Student: The target is a carboxypeptidase regulatory-like domain-containing protein from Planctomycetota, possibly just one domain of it: MLKRYSFGAALLVATVLSGCADPAPKRGPIRGTVTVDGEPLAAGRVRFFALTGGISTEGVIQDGRYEIPAERGPTSGKYRVEIVTEKKTGRKVPDRDAGPGEMKDEIVNVIPPKYNRDSTTQIDYDSSADAPHDFNLKTK

The starting binder is a nanobody: EVQLVESGGGVVQPGGSLRLSCVASRITVSDLSMAWYRQTPGNQRDWLATIFRTGRTTYADSVKGRFTVSRDNAKNTVYLQMNSLRPEDTALYYCRDSIFDYWGQGTLVTVSS

Predicted starting complex, target first:
């Protein structure tokens, strides 16, 4: 007699009463362009620091473009944005965060501090919208 | 707010073991390099171990063979397994992400007889 098992699903319908709980924020893709004095930034990183909502997320800039796929993308929220270069000099320097004797490529930063360390650049990101987020930087 | 919260510190005898945890919120540990540091009063924070995004690990010579860093991506948590503890391991232990430079508040480890 299996009648008792067939109506256990009615309790799952009662979970609709938890409709007051918000669903988990959805991650979405983020993409755009980055220029410095009108020229595409050849290589760098764009960092999205979560301010209100969101998940702090980093993307790779290559040939003036970046794209973070939805799987690793941010959730909706307000973000402070930092942009840094990855221009390698060809020299090696110590990597203090990887331990004694560890070396890393020397990176020259040509991006003014107002776009990274001192950045006040902010975006509002909506994971349901398909809008690019572009950054046009000036070195003055 | 992004948070890193360390736990698992306590008092242990020399030769003992502890496992530290670093639970992250609003940052994804599997996308980052995560590191453990420690600090004694009046000194800089000393790097101990890093787990890279790829899962590769590196260790300071002072802890190699005794400490193991690992992570659980489903729990968004990084661990430091500390074995063969010595009095000189007494310190405040911190976790840190290498990209955004977020730090936890630390968890105290005391190794004394």
């Amino acid at each position: 007699m299996l009648k008792r098992y067939s109506f256990g699903a009615a309790l799952l319908v009662a979970t609709v009463l938890s409709g007051c709980a918000d669903p988990a924020p959805k991650r979405g893709p983020i993409r755009g362009t980055v220029t410095v004095d009108g020229e595409p930034l050849a290589a760098g990183r764009v960092r999205f620091f979560a301010l209100t909502g969101g998940i702090s997320t980093e993307g790779v800039i290559q040939d003036g473009r970046y794209e973070i796929p939805a799987e690793r993308g941010p959730t909706s929220g307000k973000y402070r944005v930092e942009i840094v270069t990855e221009k390698k000099t060809g020299r090696k320097v110590p990597d203090r965060d990887a331990g004694p004797g560890e070396m890393k490529d020397e990176i020259v930063n040509v991006i003014p501090p107002k776009y990274n360390r001192d950045s006040t650049t902010q975006i509002d990101y909506d994971s349901s919208a398909d809008a690019p987020h572009d950054f046009n930087l000036k070195t003055k | 707010e992004v948070q890193l919260v360390e736990s698992g510190g306590g008092v242990v005898q020399p030769g003992g073991s502890l496992r530290l945890s670093c639970v992250a919120s609003r940052i994804t540990v599997s996308d980052l390099s995560m590191a453990w540091y420690r600090q004694t009063p009046g000194n800089q924070r000393d790097w101990l171990a890093t787990i890279f995004r790829t899962g590769r690990t590196t260790y300071a010579d002072s802890v190699k063979g005794r400490f193991t860093v690992s992570r659980d991506n489903a729990k968004n948590t990084v661990y430091l397994q500390m074995n063969s503890l010595r009095p000189e391991d007494t310190a405040l232990y911190y976790c840190r992400d290498s990209i955004f430079d977020y730090w936890g508040q630390g968890t105290l480890v005391t190794v004394s007889s």

Where does it sit?

Tutor: On a target strand surface carrying R47, F49 and E58, the adjoining G53 to S56 loop, and another loop around D97 and A98. Numbering is sequential along each chain, with no antibody scheme. All structures and binding effects here are computed, and only experiments could confirm them. Each variant is compared with the template, the best design so far.

Student: What does T58F do in the binder's CDR2?

Tutor: Predicted affinity stays about level. Threonine only grazes target A98, whereas phenylalanine rests against target A98 and E102. Meanwhile, binder Y37 loses its hydrogen bond to target D97, so gain and loss may cancel. The template keeps T58.

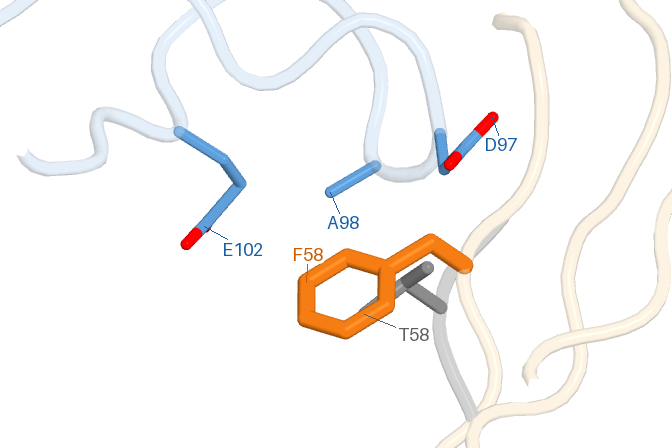
T58F beside target D97, A98 and E102, with the old side chain gray, the new one orange and target residues blue. Only one of the repeated predictions is pictured each time, with dashes for its possible hydrogen bonds; the discussion ignores those that don't recur across predictions.

Student: And I99L, in CDR3?

Tutor: Predicted affinity falls sharply. Binder I99 lies against target R47 and E58, and with leucine the model finds no reliable placement for the nanobody. The two side chains are equal in size, so isoleucine's branch near the backbone may matter for fit or loop shape. I99 stays.

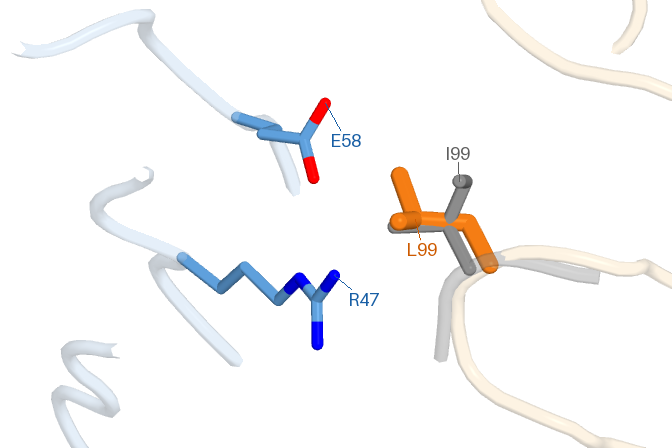
I99L with target R47 and E58.

Student: What about the same swap in CDR1, I27L?

Tutor: This variant is predicted to bind more tightly, and it becomes the template. Both side chains merely brush target I55 and S56, so the contacts don't explain the gain.

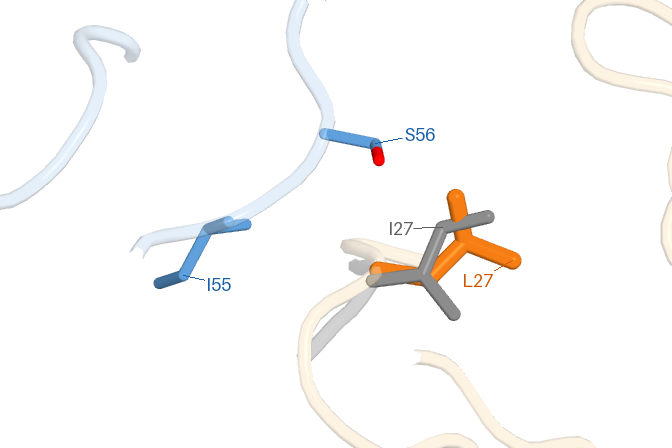
I27L with target I55 and S56.

Student: Next door, what happens with R26F?

Tutor: It is far less likely to bind, by the model. Binder R26 leans on target G53, hydrogen-bonds to the backbone of target G54, and pairs its own backbone with that of target S56. Phenylalanine leaves no trustworthy complex. Glycines leave their backbone accessible, which probably suits arginine's hydrogen-bond donors better than a nonpolar ring. R26 is retained.

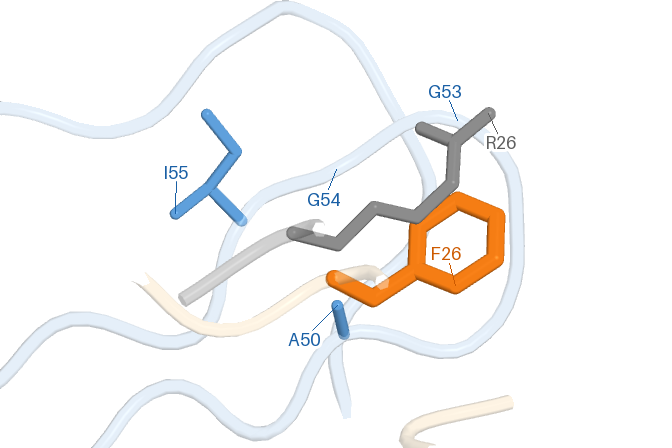
R26F with target A50, G53, G54 and I55.

Student: How does T50L/T58N fare in CDR2?

Tutor: Predicted affinity rises greatly, and both mutations enter the template. Binder position 50 trades a hydrogen bond to the target D97 backbone for nonpolar contact with target A98. In the outgoing template, binder T58 touches target A98 and bonds to its backbone; asparagine's amide reaches the backbones of both A98 and P100. Binder F52 also gains contact with target E102, while binder Y37 loses its bond to target D97. The pair seems to fit this loop better, but neither mutation can take the credit alone.

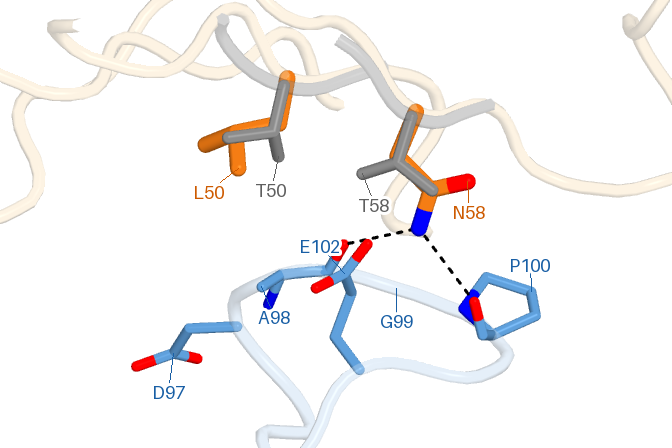
T50L/T58N with target D97, A98, G99, P100 and E102.

Student: What is the effect of R56M, in the same binder loop?

Tutor: It makes a much poorer predicted binder. Binder R56 forms a salt bridge with target E102, while uncharged methionine finds no lasting partner. Binder F52 also loses target E102, and binder N58 loses its bond to target P100. The charge pair may hold this whole edge in place, and the template keeps it.

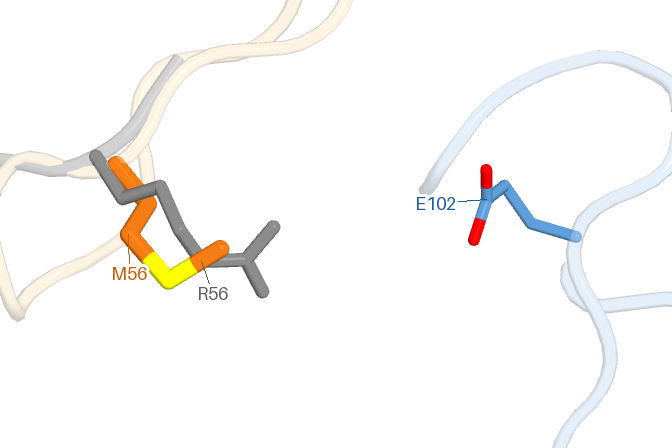
R56M with target E102.

Student: And F52N, also in CDR2?

Tutor: The model sees essentially no change in affinity. The binder's ring lies against target A98 and E102, whereas asparagine makes no consistent contact. Binder S98 newly touches target D97, which might compensate, or the ring may simply contribute little. F52 remains.

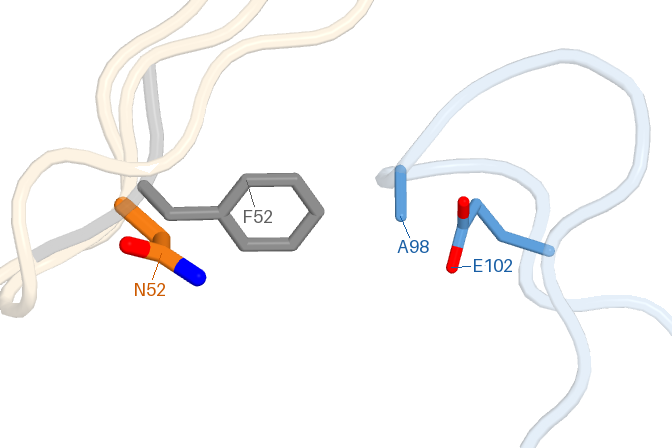
F52N with target A98 and E102.

Student: Back in CDR3, what does F100T do?

Tutor: It is predicted to bind far more weakly and is dropped. Binder F100 nestles among target R47, F49, S56, T57 and E58, and with threonine no convincing complex emerges. A small polar side chain presumably cannot cover the surface that the broad ring does.

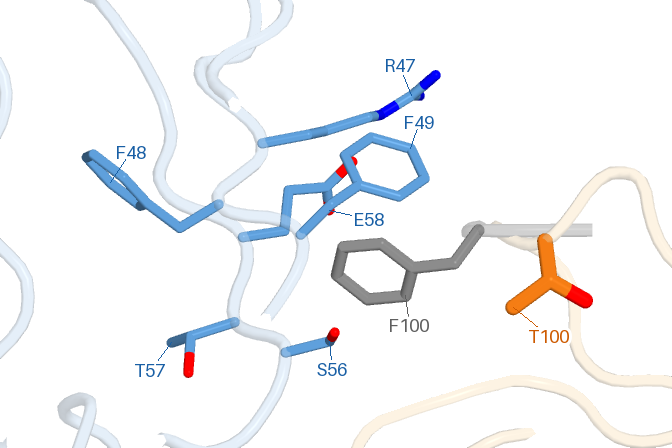
F100T laid onto the template's pose, with target R47, F48, F49, S56, T57 and E58.

Student: How about Y102F, further along that loop?

Tutor: Predicted affinity falls. Binder Y102 hydrogen-bonds to target S56; phenylalanine, lacking the hydroxyl, contacts target F49 instead. That nonpolar contact apparently does not repay the lost bond, so tyrosine stays.

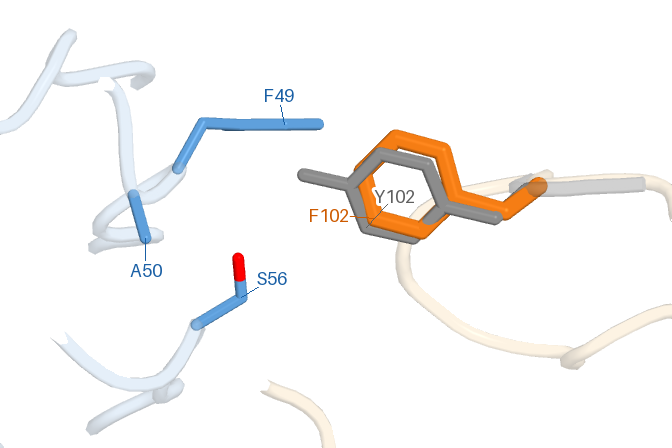
Y102F with target F49, A50 and S56.

Student: And Y102G?

Tutor: That variant is a far poorer predicted binder, and it is set aside. The bond to target S56 and the ring both go, and the nanobody's position becomes uncertain. Since phenylalanine costs less, the ring probably has value of its own, though glycine may also loosen the loop.

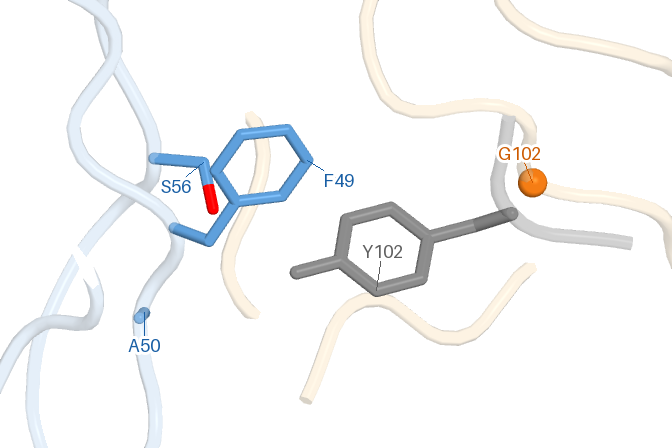
Y102G with target F49, A50 and S56.

Student: What comes of I99P/Y102F?

Tutor: Binding is predicted to be much weaker, so neither mutation is kept. Proline still touches target R47 and E58, as isoleucine does, and binder F102 again exchanges the bond to target S56 for contact with target F49. The loss exceeds that of Y102F alone, suggesting that proline adds a cost, perhaps by constraining the backbone.

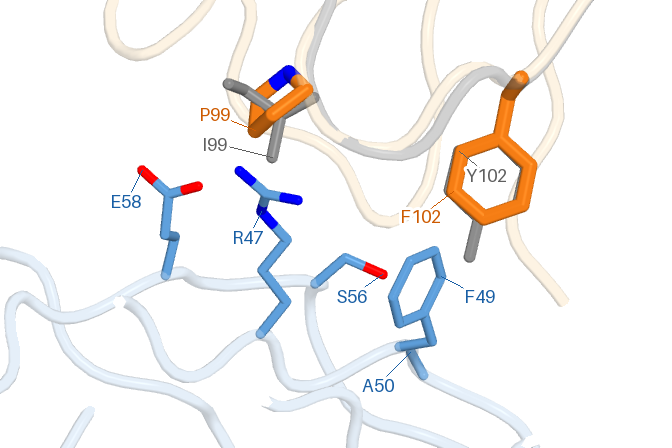
I99P/Y102F with target R47, F49, A50, S56 and E58.

Student: In CDR1, what does T28D do?

Tutor: By the model, it is more likely to bind, and it becomes the template. Binder T28 hydrogen-bonds to target R27; aspartate sits against that arginine and forms a salt bridge. Binder D31 also comes into contact with target R72. A negative charge facing a positive one is a plausible source of the gain.

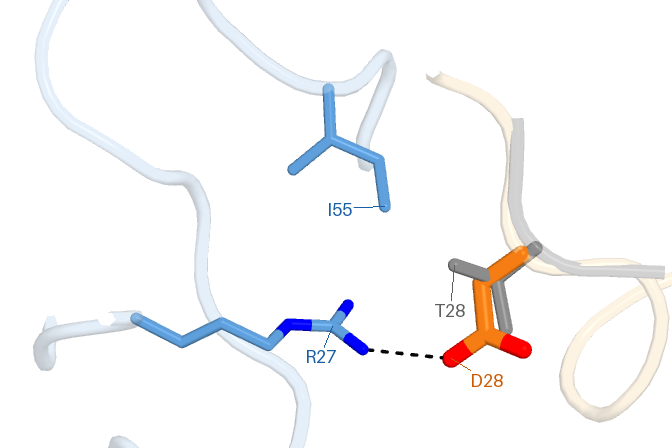
T28D with target R27 and I55.

Student: What about L50Q/F100M, spanning CDR2 and CDR3?

Tutor: Predicted affinity falls steeply, and the template is unchanged. Binder L50 covers target A98, and binder F100 fills the patch around target R47 and F49, but the double mutant has no dependable placement. Glutamine brings polarity to a nonpolar contact, and methionine lacks a flat ring. Either or both could be responsible.

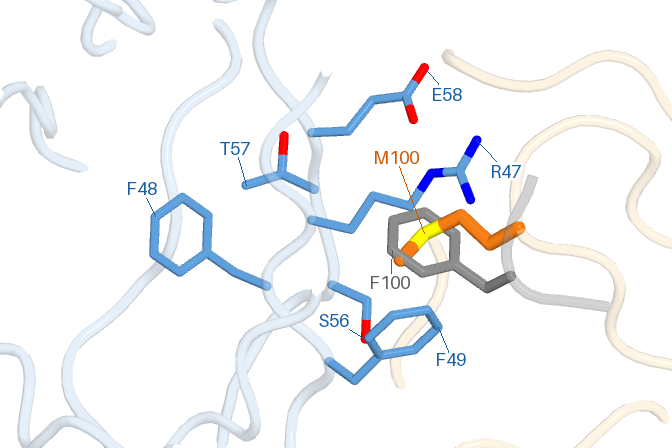
F100M, from L50Q/F100M, with target R47, F48, F49, S56, T57 and E58.

Student: And D28Y, in CDR1?

Tutor: It is predicted to bind more weakly. Tyrosine still lies against target R27 and also reaches target I55, but the salt bridge is gone. With aspartate ahead of both threonine and tyrosine, charge seems to matter more here than added surface. D28 stays.

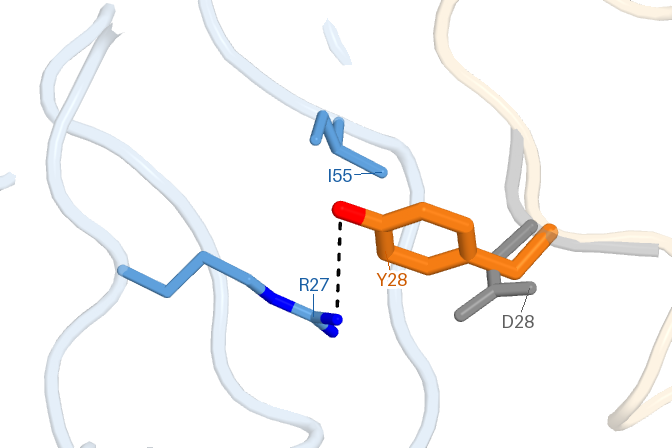
D28Y with target R27 and I55.

Student: What does L50F do in CDR2?

Tutor: The variant is about as good a predicted binder as the template, which keeps leucine. Phenylalanine preserves the contact with target A98 and adds one with target D97. There appears to be room for a larger hydrophobic side chain, but no reward for it.

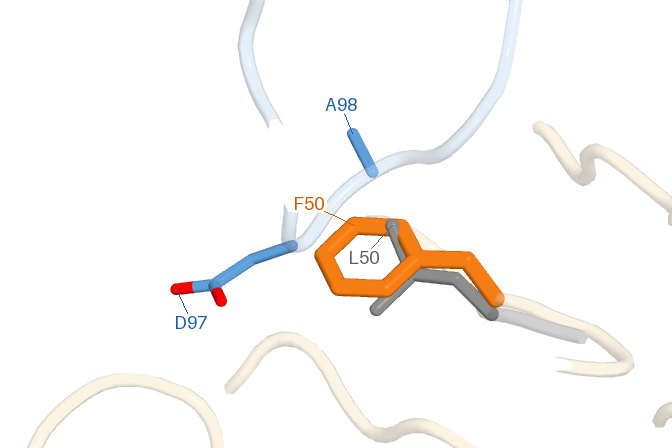
L50F with target D97 and A98.

Student: How does R26P fare in CDR1?

Tutor: The model makes binding much less likely, so arginine stays. In this template, binder R26 lies along target G53 and G54 and bonds to the backbones of target G53 and S56. With proline, no credible arrangement is found. Like phenylalanine, it lacks arginine's side-chain donors, and it also has no backbone NH to offer.

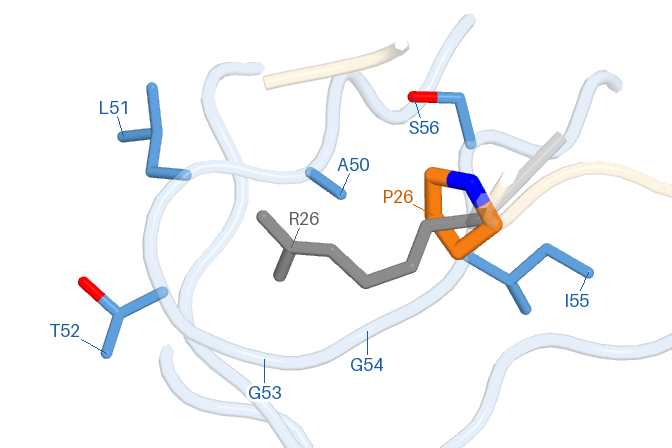
R26P laid onto the template's pose, with target A50, L51, T52, G53, G54, I55 and S56.

Student: And F100D, in CDR3?

Tutor: Predicted affinity drops a long way, and the mutation is discarded. The ring's contacts with target R47, F49 and S56 through E58 give way to an unresolved placement. Aspartate could in principle pair with target R47, but target E58 is close too. As with threonine, losing the large nonpolar face is a likely cause.

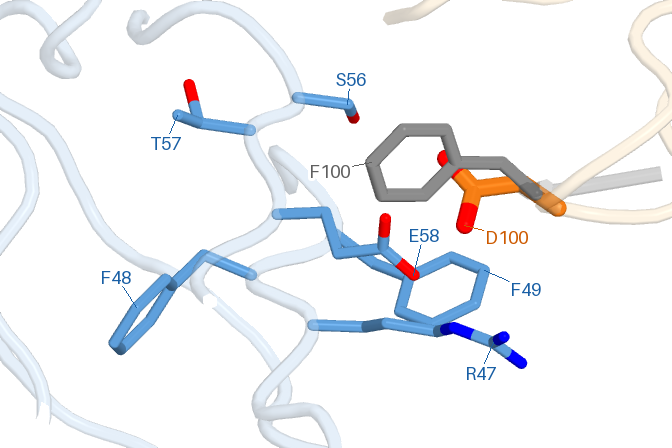
F100D laid onto the template's pose, with target R47, F48, F49, S56, T57 and E58.

Student: What happens with L27I/I99F?

Tutor: This is a much poorer predicted binder, and neither mutation carries forward. Binder L27 lightly touches target I55 and S56, and binder I99 rests on target R47 and E58; the variant cannot be placed with confidence. L27I undoes an earlier gain, and phenylalanine may fit badly where even leucine does, but their shares cannot be separated.

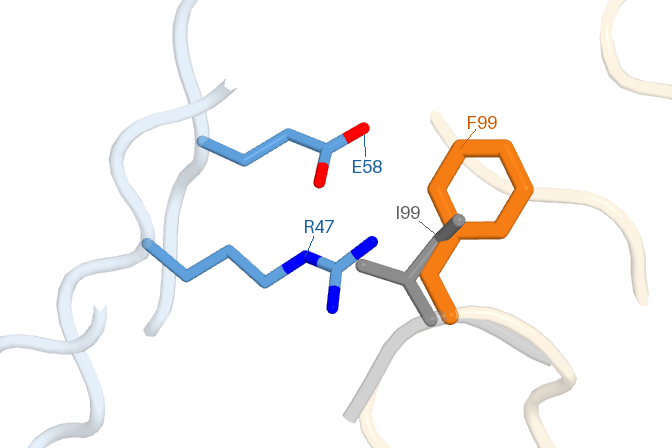
I99F, from L27I/I99F, with target R47 and E58.

Student: Which design is best overall?

Tutor: The one carrying I27L/T28D/T50L/T58N. It is predicted to bind far more tightly than the start, with a confidently modelled interface: EVQLVESGGGVVQPGGSLRLSCVASRLDVSDLSMAWYRQTPGNQRDWLALIFRTGRTNYADSVKGRFTVSRDNAKNTVYLQMNSLRPEDTALYYCRDSIFDYWGQGTLVTVSS

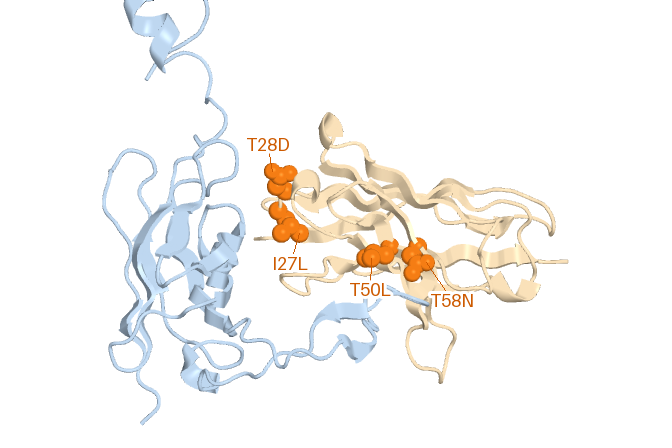
The whole final complex, with the target pale blue, the binder pale orange and side chains that differ from the start as orange spheres.

Student: So what does this target want from a binder?

Tutor: On the strand surface around target R47, F49 and E58, the predictions favor the binder's aromatic F100 beside the branched I99, with the hydroxyl of binder Y102 reaching target S56. At the target's glycine loop they favor binder R26 and its hydrogen bonds to the backbone. Nearby, they prefer leucine at binder position 27, for unclear reasons, and an acidic residue at binder 28 facing target R27.

Along the target's D97 to E102 loop, they favor binder L50 together with N58, combining hydrophobic contact with hydrogen bonds to the backbone. Binder R56 also looks worth keeping, although its salt bridge to target E102 is not among the final model's contacts. Binder W47 and R96 engage target D97 at both start and finish, but no variant tests them.

The predictions argue against small polar side chains at binder 100, reshaping binder 99, stripping the hydroxyl or ring from binder 102, and giving up the charged residues at binder 26, 28 or 56. Binder 52 tolerates asparagine, while a phenylalanine at binder 50 or 58 adds contact without raising predicted affinity.